Target, a DUF2203 domain-containing protein from Archangiaceae: MRYFGVDEANRVVPLLTRTFEKVRPWVSRAQELSKELEALKGQGKRDAFTETLQEQHARLLEQIRTELHPLQEMGIEVKTADGLVDFHALLGGRTVYLCWRYGETAVGHWHELDTGFAGRQRIEDPEAFTPTYLS

Starting design, an 87-residue minibinder: SREWIVIFIKIMERDLKNATKDYAKKKGLSDEEAEEIYDELVERLKDASHEAADELQSIGNALLAAGGDEDYDEALEKYADFIEEHL

Co-folded model of the target and the binder:
Amino acid sequence: MRYFGVDEANRVVPLLTRTFEKVRPWVSRAQELSKELEALKGQGKRDAFTETLQEQHARLLEQIRTELHPLQEMGIEVKTADGLVDFHALLGGRTVYLCWRYGETAVGHWHELDTGFAGRQRIEDPEAFTPTYLS
Amino acid sequence: SREWIVIFIKIMERDLKNATKDYAKKKGLSDEEAEEIYDELVERLKDASHEAADELQSIGNALLAAGGDEDYDEALEKYADFIEEHL
Repeated sequence: MRYFGVDEANRVVPLLTRTFEKVRPWVSRAQELSKELEALKGQGKRDAFTETLQEQHARLLEQIRTELHPLQEMGIEVKTADGLVDFHALLGGRTVYLCWRYGETAVGHWHELDTGFAGRQRIEDPEAFTPTYLS
Repeated sequence: SREWIVIFIKIMERDLKNATKDYAKKKGLSDEEAEEIYDELVERLKDASHEAADELQSIGNALLAAGGDEDYDEALEKYADFIEEHL
């Protein structure tokens, strides 16, 4: 398990911002395509246009999955499609999450493993969060 | 992975909720009972295996791609089996 310090997590924020700048509109478009496809099927339309929309939807899903893969490889947990991200961290030997939401310029909050975003607290002492490989 | 299934469910939320309502209708259940089934399924899937996530993705894609009632009914039966396996 990789544990992040606050400085280490902050160095990822530019990547997170760029990632969700792309992913957020792709998710919205995929949802719009699903809605359009349902309406067309309700009208009995099974033509080449419908097939094109299905292909676009499938490509969007693959684009989103591919764009998020590097975050998963870094051990970063994407909690929502609109850009809620958690990093495993150690606070006094206890596992917690450092928390970032799309639009935030830095990782400024943390929460317990079981409280989620709603329970997040402002970071008062960044040095209290120890990365795994400090030597 | 677990993160992907949460995102996939969000993208396909409308389609999966509608399929859950259709499943519930075939079982003689109300729309309110369908909502309870869906919410419980989503909660269980937060800890789903890779195999469960891949299966749901295949089912969701089939529901969306279904060209007619026969294709939809086939996908819906797979979804029904999936619901009953995981609940």

The site is mostly helical. The target offers a hydrophobic patch (Val27, Leu61, Ile64, Leu68, Val78) bordered by charged residues, including Lys35, Glu38, Lys41, Arg65 and Glu77. The binder meets it mainly with helix 1, supported by helix 3.

Nothing here has been measured: all structures and effects on binding are computed predictions. Each trial modifies the incumbent, the best design so far, and is judged against it.

## Trial 1: Position 11

Q: Does isoleucine 11 to methionine give a stronger binder than the incumbent?

A: No, it is predicted to be far weaker. Ile11, in helix 1, rests against the target's Val27 and Leu61. With methionine, the binder cannot be placed reliably, so there are no new contacts to interpret. Hydrophobicity alone seems insufficient; isoleucine's branched shape may matter. Ile11 stays.

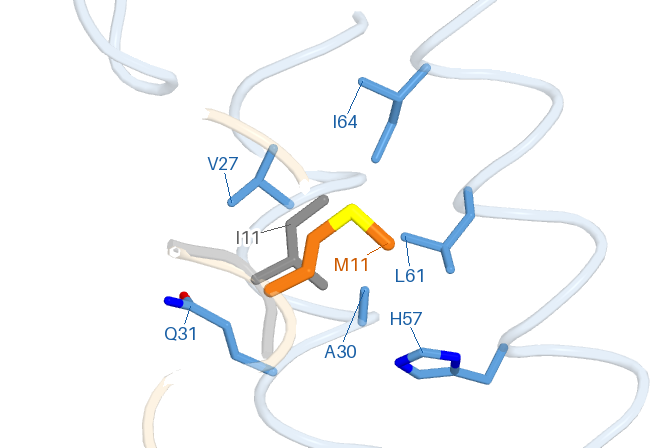
Isoleucine 11 (gray) to methionine (orange), overlaid on the incumbent's pose, with target Val27, Leu61 and their neighbours in blue. These views use one predicted model apiece and draw its polar contacts as dashes; the text counts only contacts that most of the models share.

## Trial 2: Position 54

Q: Would aspartate 54 to asparagine be expected to raise or lower binding?

A: Neither, most likely. Asp54, in helix 3, only grazes the target's Arg65, whereas asparagine hydrogen-bonds to it. The new bond may simply offset the lost charge attraction. Asp54 stays.

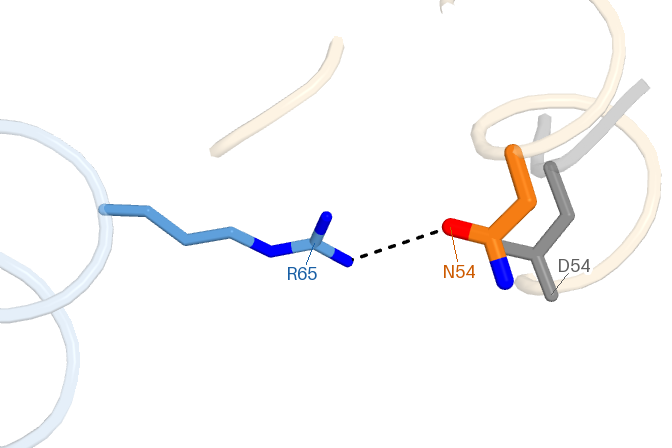
Aspartate 54 to asparagine, beside target Arg65.

## Trial 3: Position 10

Q: Does lysine 10 to tyrosine make a weaker or stronger partner?

A: Neither, by prediction. Lys10, in helix 1, touches the target's Ala81 and makes a backbone hydrogen bond to Gln31. Tyrosine lies against both and reaches target Val27, but loses that bond. Another backbone bond, to target Lys41, shifts from binder Ala66 to Leu63. The trade looks even, and Lys10 stays.

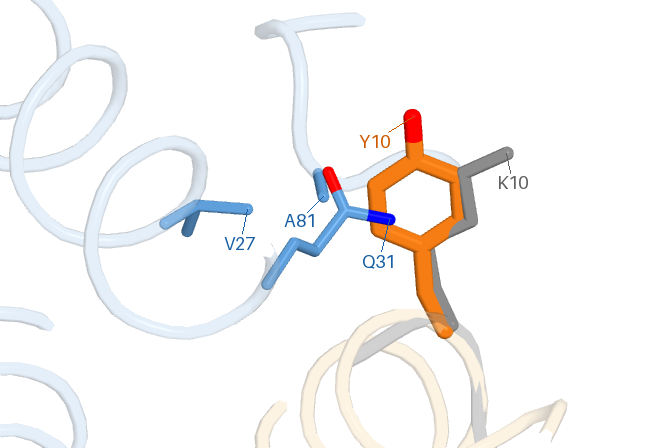
Lysine 10 to tyrosine, with target Val27, Gln31 and Ala81.

## Trial 4: Position 7

Q: What is the call on isoleucine 7 to tryptophan: keep, cut or indifferent?

A: Cut; predicted binding worsens sharply. Ile7, in helix 1, nestles among the target's Leu68, Val78 and Ala81. The variant has no trustworthy bound arrangement, plausibly because the indole is too bulky for that space.

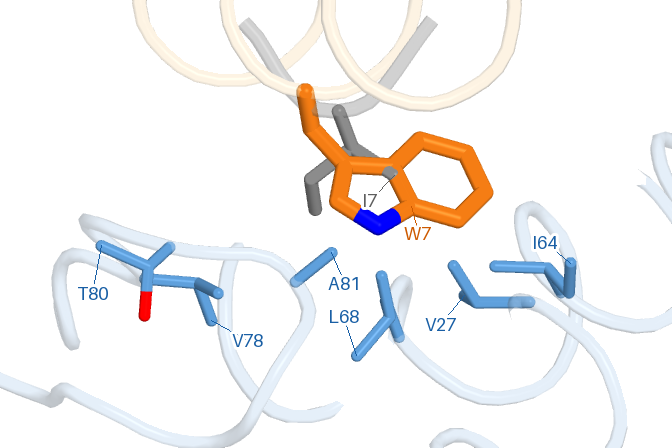
Isoleucine 7 to tryptophan, overlaid on the incumbent's pose, with target Leu68, Val78 and Ala81.

## Trial 5: Position 3

Q: Is the glutamate 3 to tyrosine variant likely to gain or lose affinity?

A: It is predicted to gain. Glu3, early in helix 1, touches the target's Val78 and sits against the similarly charged Glu77. Tyrosine keeps Val78, adds Leu68 and Gln72, and hydrogen-bonds to the backbone of target Arg65. Relieving repulsion and covering more hydrophobic surface probably both help. Tyr3 joins the incumbent.

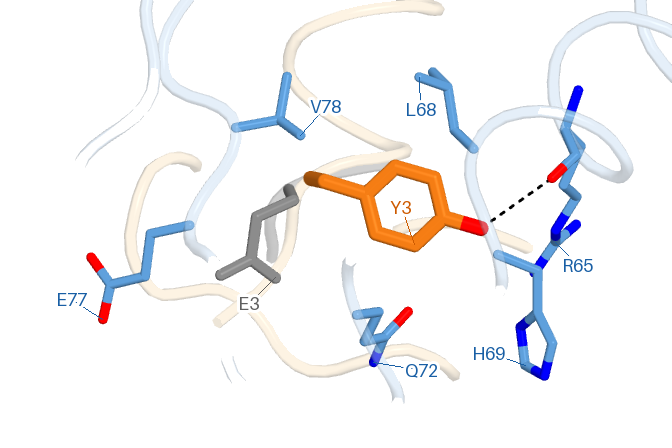
Glutamate 3 to tyrosine, with target Arg65, Leu68, Gln72, Glu77 and Val78.

## Trial 6: Position 50

Q: Would histidine 50 to glutamate tighten or loosen the grip on the target?

A: Neither, as modelled. His50, in helix 3, has no lasting contact with the target. Glutamate brushes target Arg65, and binder Gly67 gains a backbone hydrogen bond to target Arg46. The new charge suits arginine, but the contact may be too glancing to matter. His50 stays.

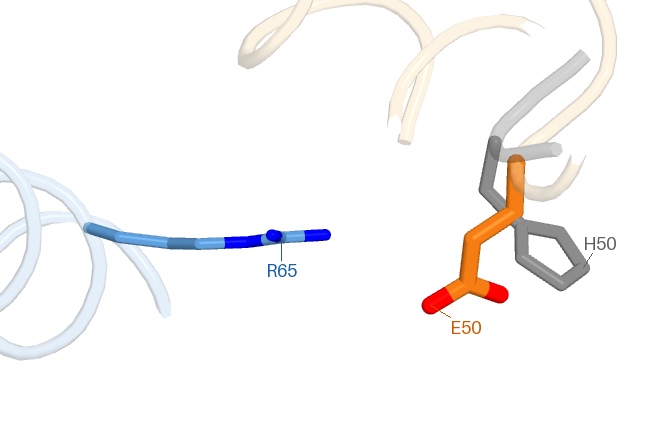
Histidine 50 to glutamate, with target Arg65.

## Trial 7: Position 15

Q: Does aspartate 15 to proline give a stronger binder than the incumbent?

A: Yes, it is predicted to be stronger. Asp15, in helix 1, holds a negative charge near the target's Glu38, while proline fits against Glu38 and Ser34. Nearby, binder Ile11 trades its Val27 contact for a backbone hydrogen bond to Ser34, and binder Arg14 loses its salt bridge to Glu38. Proline often disrupts helices, but here a compact, uncharged residue seems worth that risk. Pro15 is carried forward.

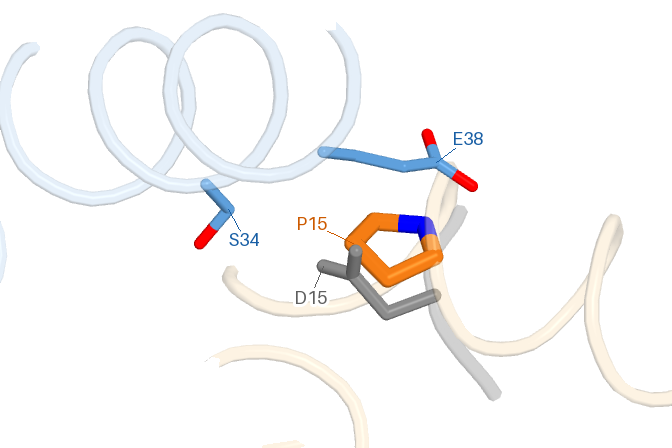
Aspartate 15 to proline, with target Ser34 and Glu38.

## Trial 8: Positions 3, 15 and 65

Q: Together, do tyrosine 3 to serine, proline 15 to lysine and alanine 65 to serine make a weaker or stronger partner?

A: Weaker, the prediction says. Ser3 hydrogen-bonds to the backbone of target Val78 but gives up tyrosine's contacts with Leu68 and Gln72. Lys15 keeps target Glu38 and loses Ser34. Binder position 65, in helix 3, hardly meets the target either way. This trial cannot apportion the blame, and the incumbent stands.

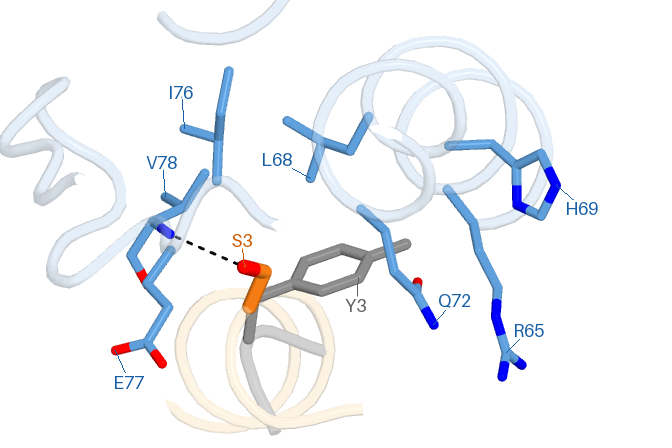
Tyrosine 3 to serine, with target Leu68, Gln72 and Val78.

## Trial 9: Position 64

Q: Keep, cut or indifferent for leucine 64 to tyrosine?

A: Cut; computed binding is far worse. Binder Leu64, in helix 3, sits against the target's Ser34, Leu37 and Glu38. Tyrosine retains Leu37 and hydrogen-bonds to target His57, but leaves Ser34 and Glu38. The added bond apparently cannot replace leucine's fit.

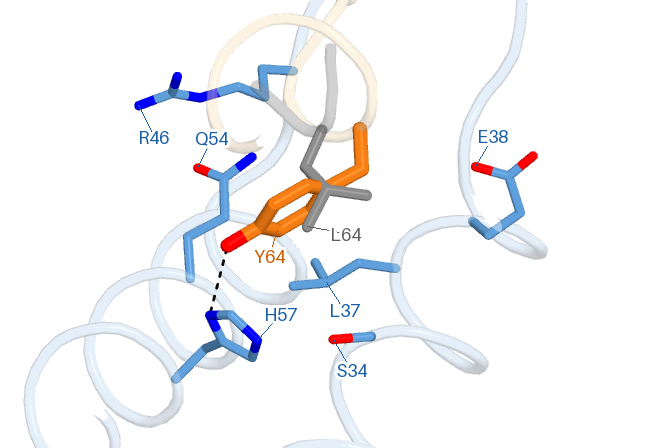
Leucine 64 to tyrosine, with target Ser34, Leu37, Glu38 and His57.

## Trial 10: Position 12

Q: Is the methionine 12 to serine variant likely to gain or lose affinity?

A: It is expected to lose affinity. Met12, in helix 1, only skims the target's Ser34 and His57, and serine skims Ser34 alone. Such faint contacts do not explain the loss; methionine may instead support the binder's own fold. Met12 stays.

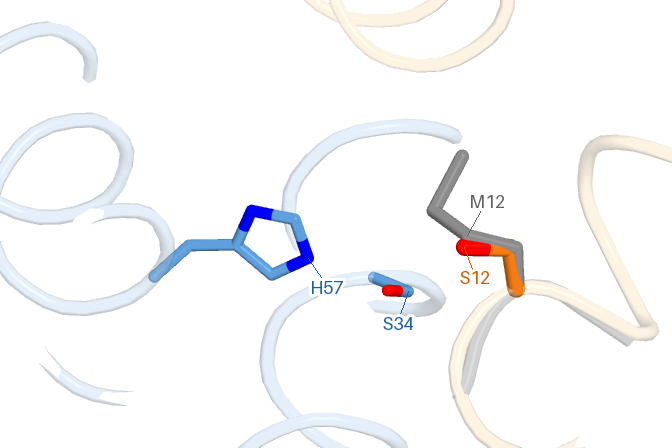
Methionine 12 to serine, with target Ser34 and His57.

## Trial 11: Position 15

Q: Would proline 15 to lysine, on its own, tighten or loosen the grip?

A: Loosen it greatly, as modelled. Lysine loses proline's contact with target Ser34 and brings a positive charge near target Lys41. Binder Asn18 and Leu64 also stop packing against Glu38. With target Glu38 and Lys41 both nearby, either charge may meet repulsion here, which would fit aspartate and lysine each ranking below proline. Pro15 stays.

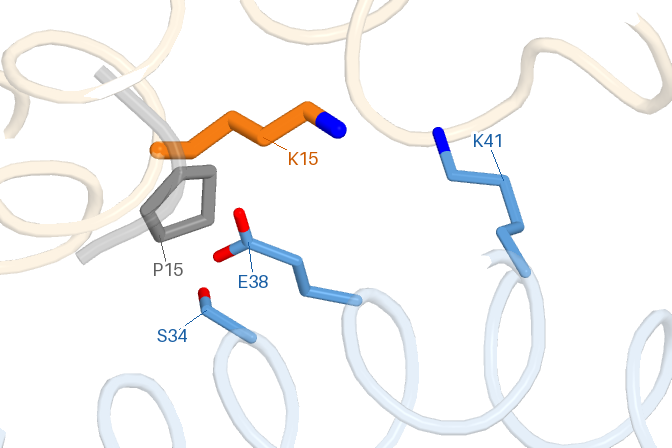
Proline 15 to lysine, with target Ser34, Glu38 and Lys41.

## Trial 12: Position 14

Q: Would arginine 14 to glutamine be expected to raise or lower binding?

A: Neither; predicted binding is about the same. Arg14, in helix 1, lies against the target's Lys35 despite their matching charges. Glutamine keeps that contact, removes the charge and hydrogen-bonds to target Glu38. The contacts look better yet bring no evident benefit, so Arg14 stays.

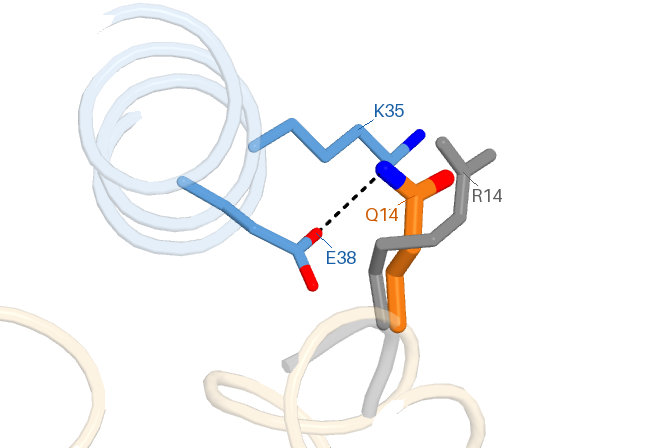
Arginine 14 to glutamine, with target Lys35 and Glu38.

## Trial 13: Positions 14, 18 and 72

Q: Do arginine 14 to glutamine, asparagine 18 to histidine and tyrosine 72 to serine make a weaker or stronger partner?

A: Apparently neither, by computation. Gln14 again bonds to target Glu38, and His18, in helix 1, preserves asparagine's hydrogen bond and packing with that same residue. In helix 4, Ser72 gives up most of tyrosine's contact with target Lys41. The effects may be small or may cancel. The incumbent stands.

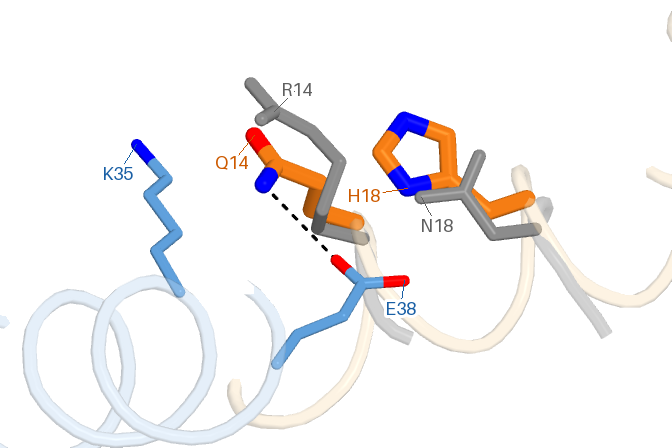
Arginine 14 to glutamine and asparagine 18 to histidine, with target Lys35 and Glu38.

## Trial 14: Positions 2, 14 and 50

Q: What is the call on combining arginine 2 to asparagine, arginine 14 to valine and histidine 50 to glutamate: keep, cut or indifferent?

A: Keep; predicted binding improves. Position 2, in a loop, loses its salt bridge to target Glu77. Val14 touches target Lys35 without arginine's repulsion, and Glu50 now forms a salt bridge with target Arg65. Better charge matching at Lys35 and Arg65 is a plausible reason, but no single replacement can be credited: Glu50 alone is neutral in trial 6, as is removing the charge at position 14 in trial 12. All three enter the incumbent.

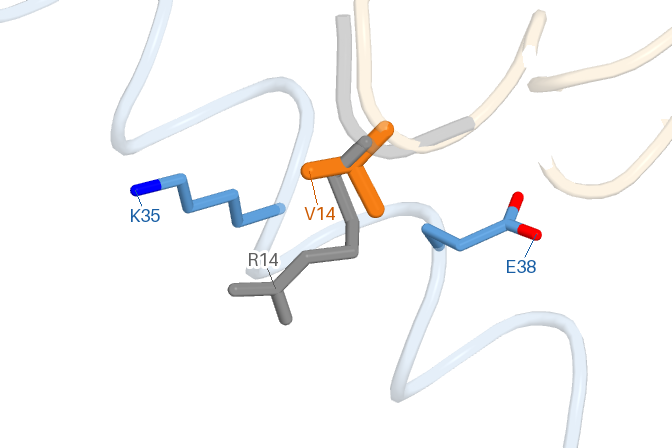
Arginine 14 to valine, with target Lys35 and Glu38.

## Trial 15: Position 11

Q: Is the isoleucine 11 to histidine variant likely to gain or lose affinity?

A: A large loss is predicted. Histidine keeps isoleucine's contacts with the target's Ala30, Gln31, Ser34 and Leu61, and adds His57. Among shifts elsewhere, binder Phe8 leaves Leu61 and binder Asp54 loses a salt bridge to Arg65. The polar ring may unsettle the wider interface. As with methionine, departing from isoleucine's shape seems costly, and Ile11 stays.

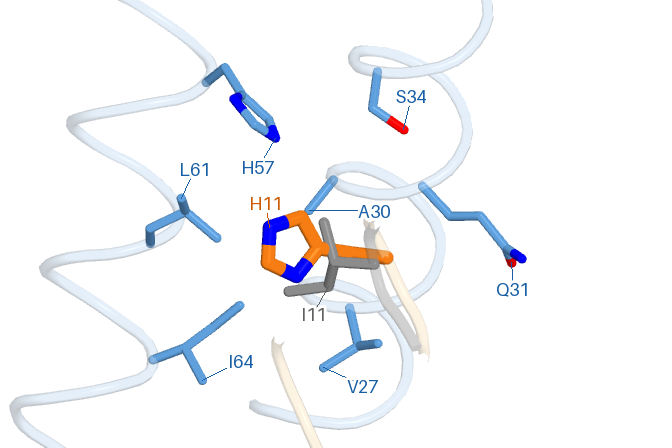
Isoleucine 11 to histidine, with target Ala30, Gln31, Ser34, His57 and Leu61.

## Trial 16: Position 18

Q: Would asparagine 18 to lysine tighten or loosen the grip?

A: Neither is expected. Lysine exchanges asparagine's hydrogen bond to target Glu38 for simple packing, and binder Val14 also comes to touch Glu38. Despite the opposite charges, no salt bridge appears. Asn18 stays.

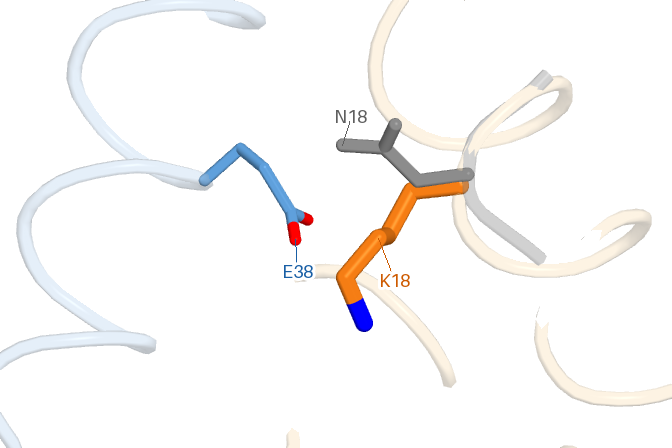
Asparagine 18 to lysine, with target Glu38.

## The resulting design and the target's preferences

The best design overall comes from trial 14: SNYWIVIFIKIMEVPLKNATKDYAKKKGLSDEEAEEIYDELVERLKDASEEAADELQSIGNALLAAGGDEDYDEALEKYADFIEEHL

It carries Asn2, Tyr3, Val14, Pro15 and Glu50. It is predicted to bind far better than the starting design, and its interface is modelled with confidence.

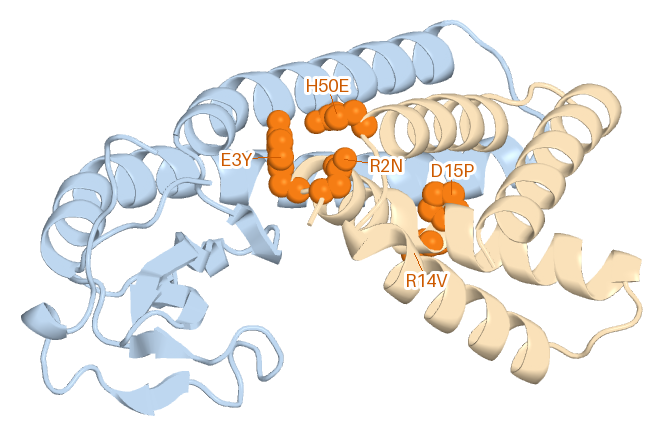
The whole final complex, with the target pale blue, the binder pale orange and side chains that differ from the start as orange spheres.

The predictions favor a closely fitted hydrophobic core. On binder helix 1, Trp4 and Phe8 cover the target's Leu61, though neither is varied here, and positions 7 and 11 do best with branched, aliphatic isoleucine. On helix 3, position 64 prefers leucine against target Ser34, Leu37 and Glu38.

Around that core, they favor an uncharged aromatic at binder position 3, reaching target Leu68 and Val78, and compact, neutral proline at 15. The best design also sets acidic side chains at 50 and 54 against target Arg65, and valine at 14 against Lys35, although their separate contributions are unproven. Binder positions 10 and 18 tolerate the alternatives tried.

The predictions argue against bulkier rings at binder positions 7, 11 and 64, methionine at 11, a charge of either sign at 15, glutamate at 3, and shrinking Met12 to serine. On this target, an extra hydrogen bond or contact appears to count for less than preserving the fit of the core.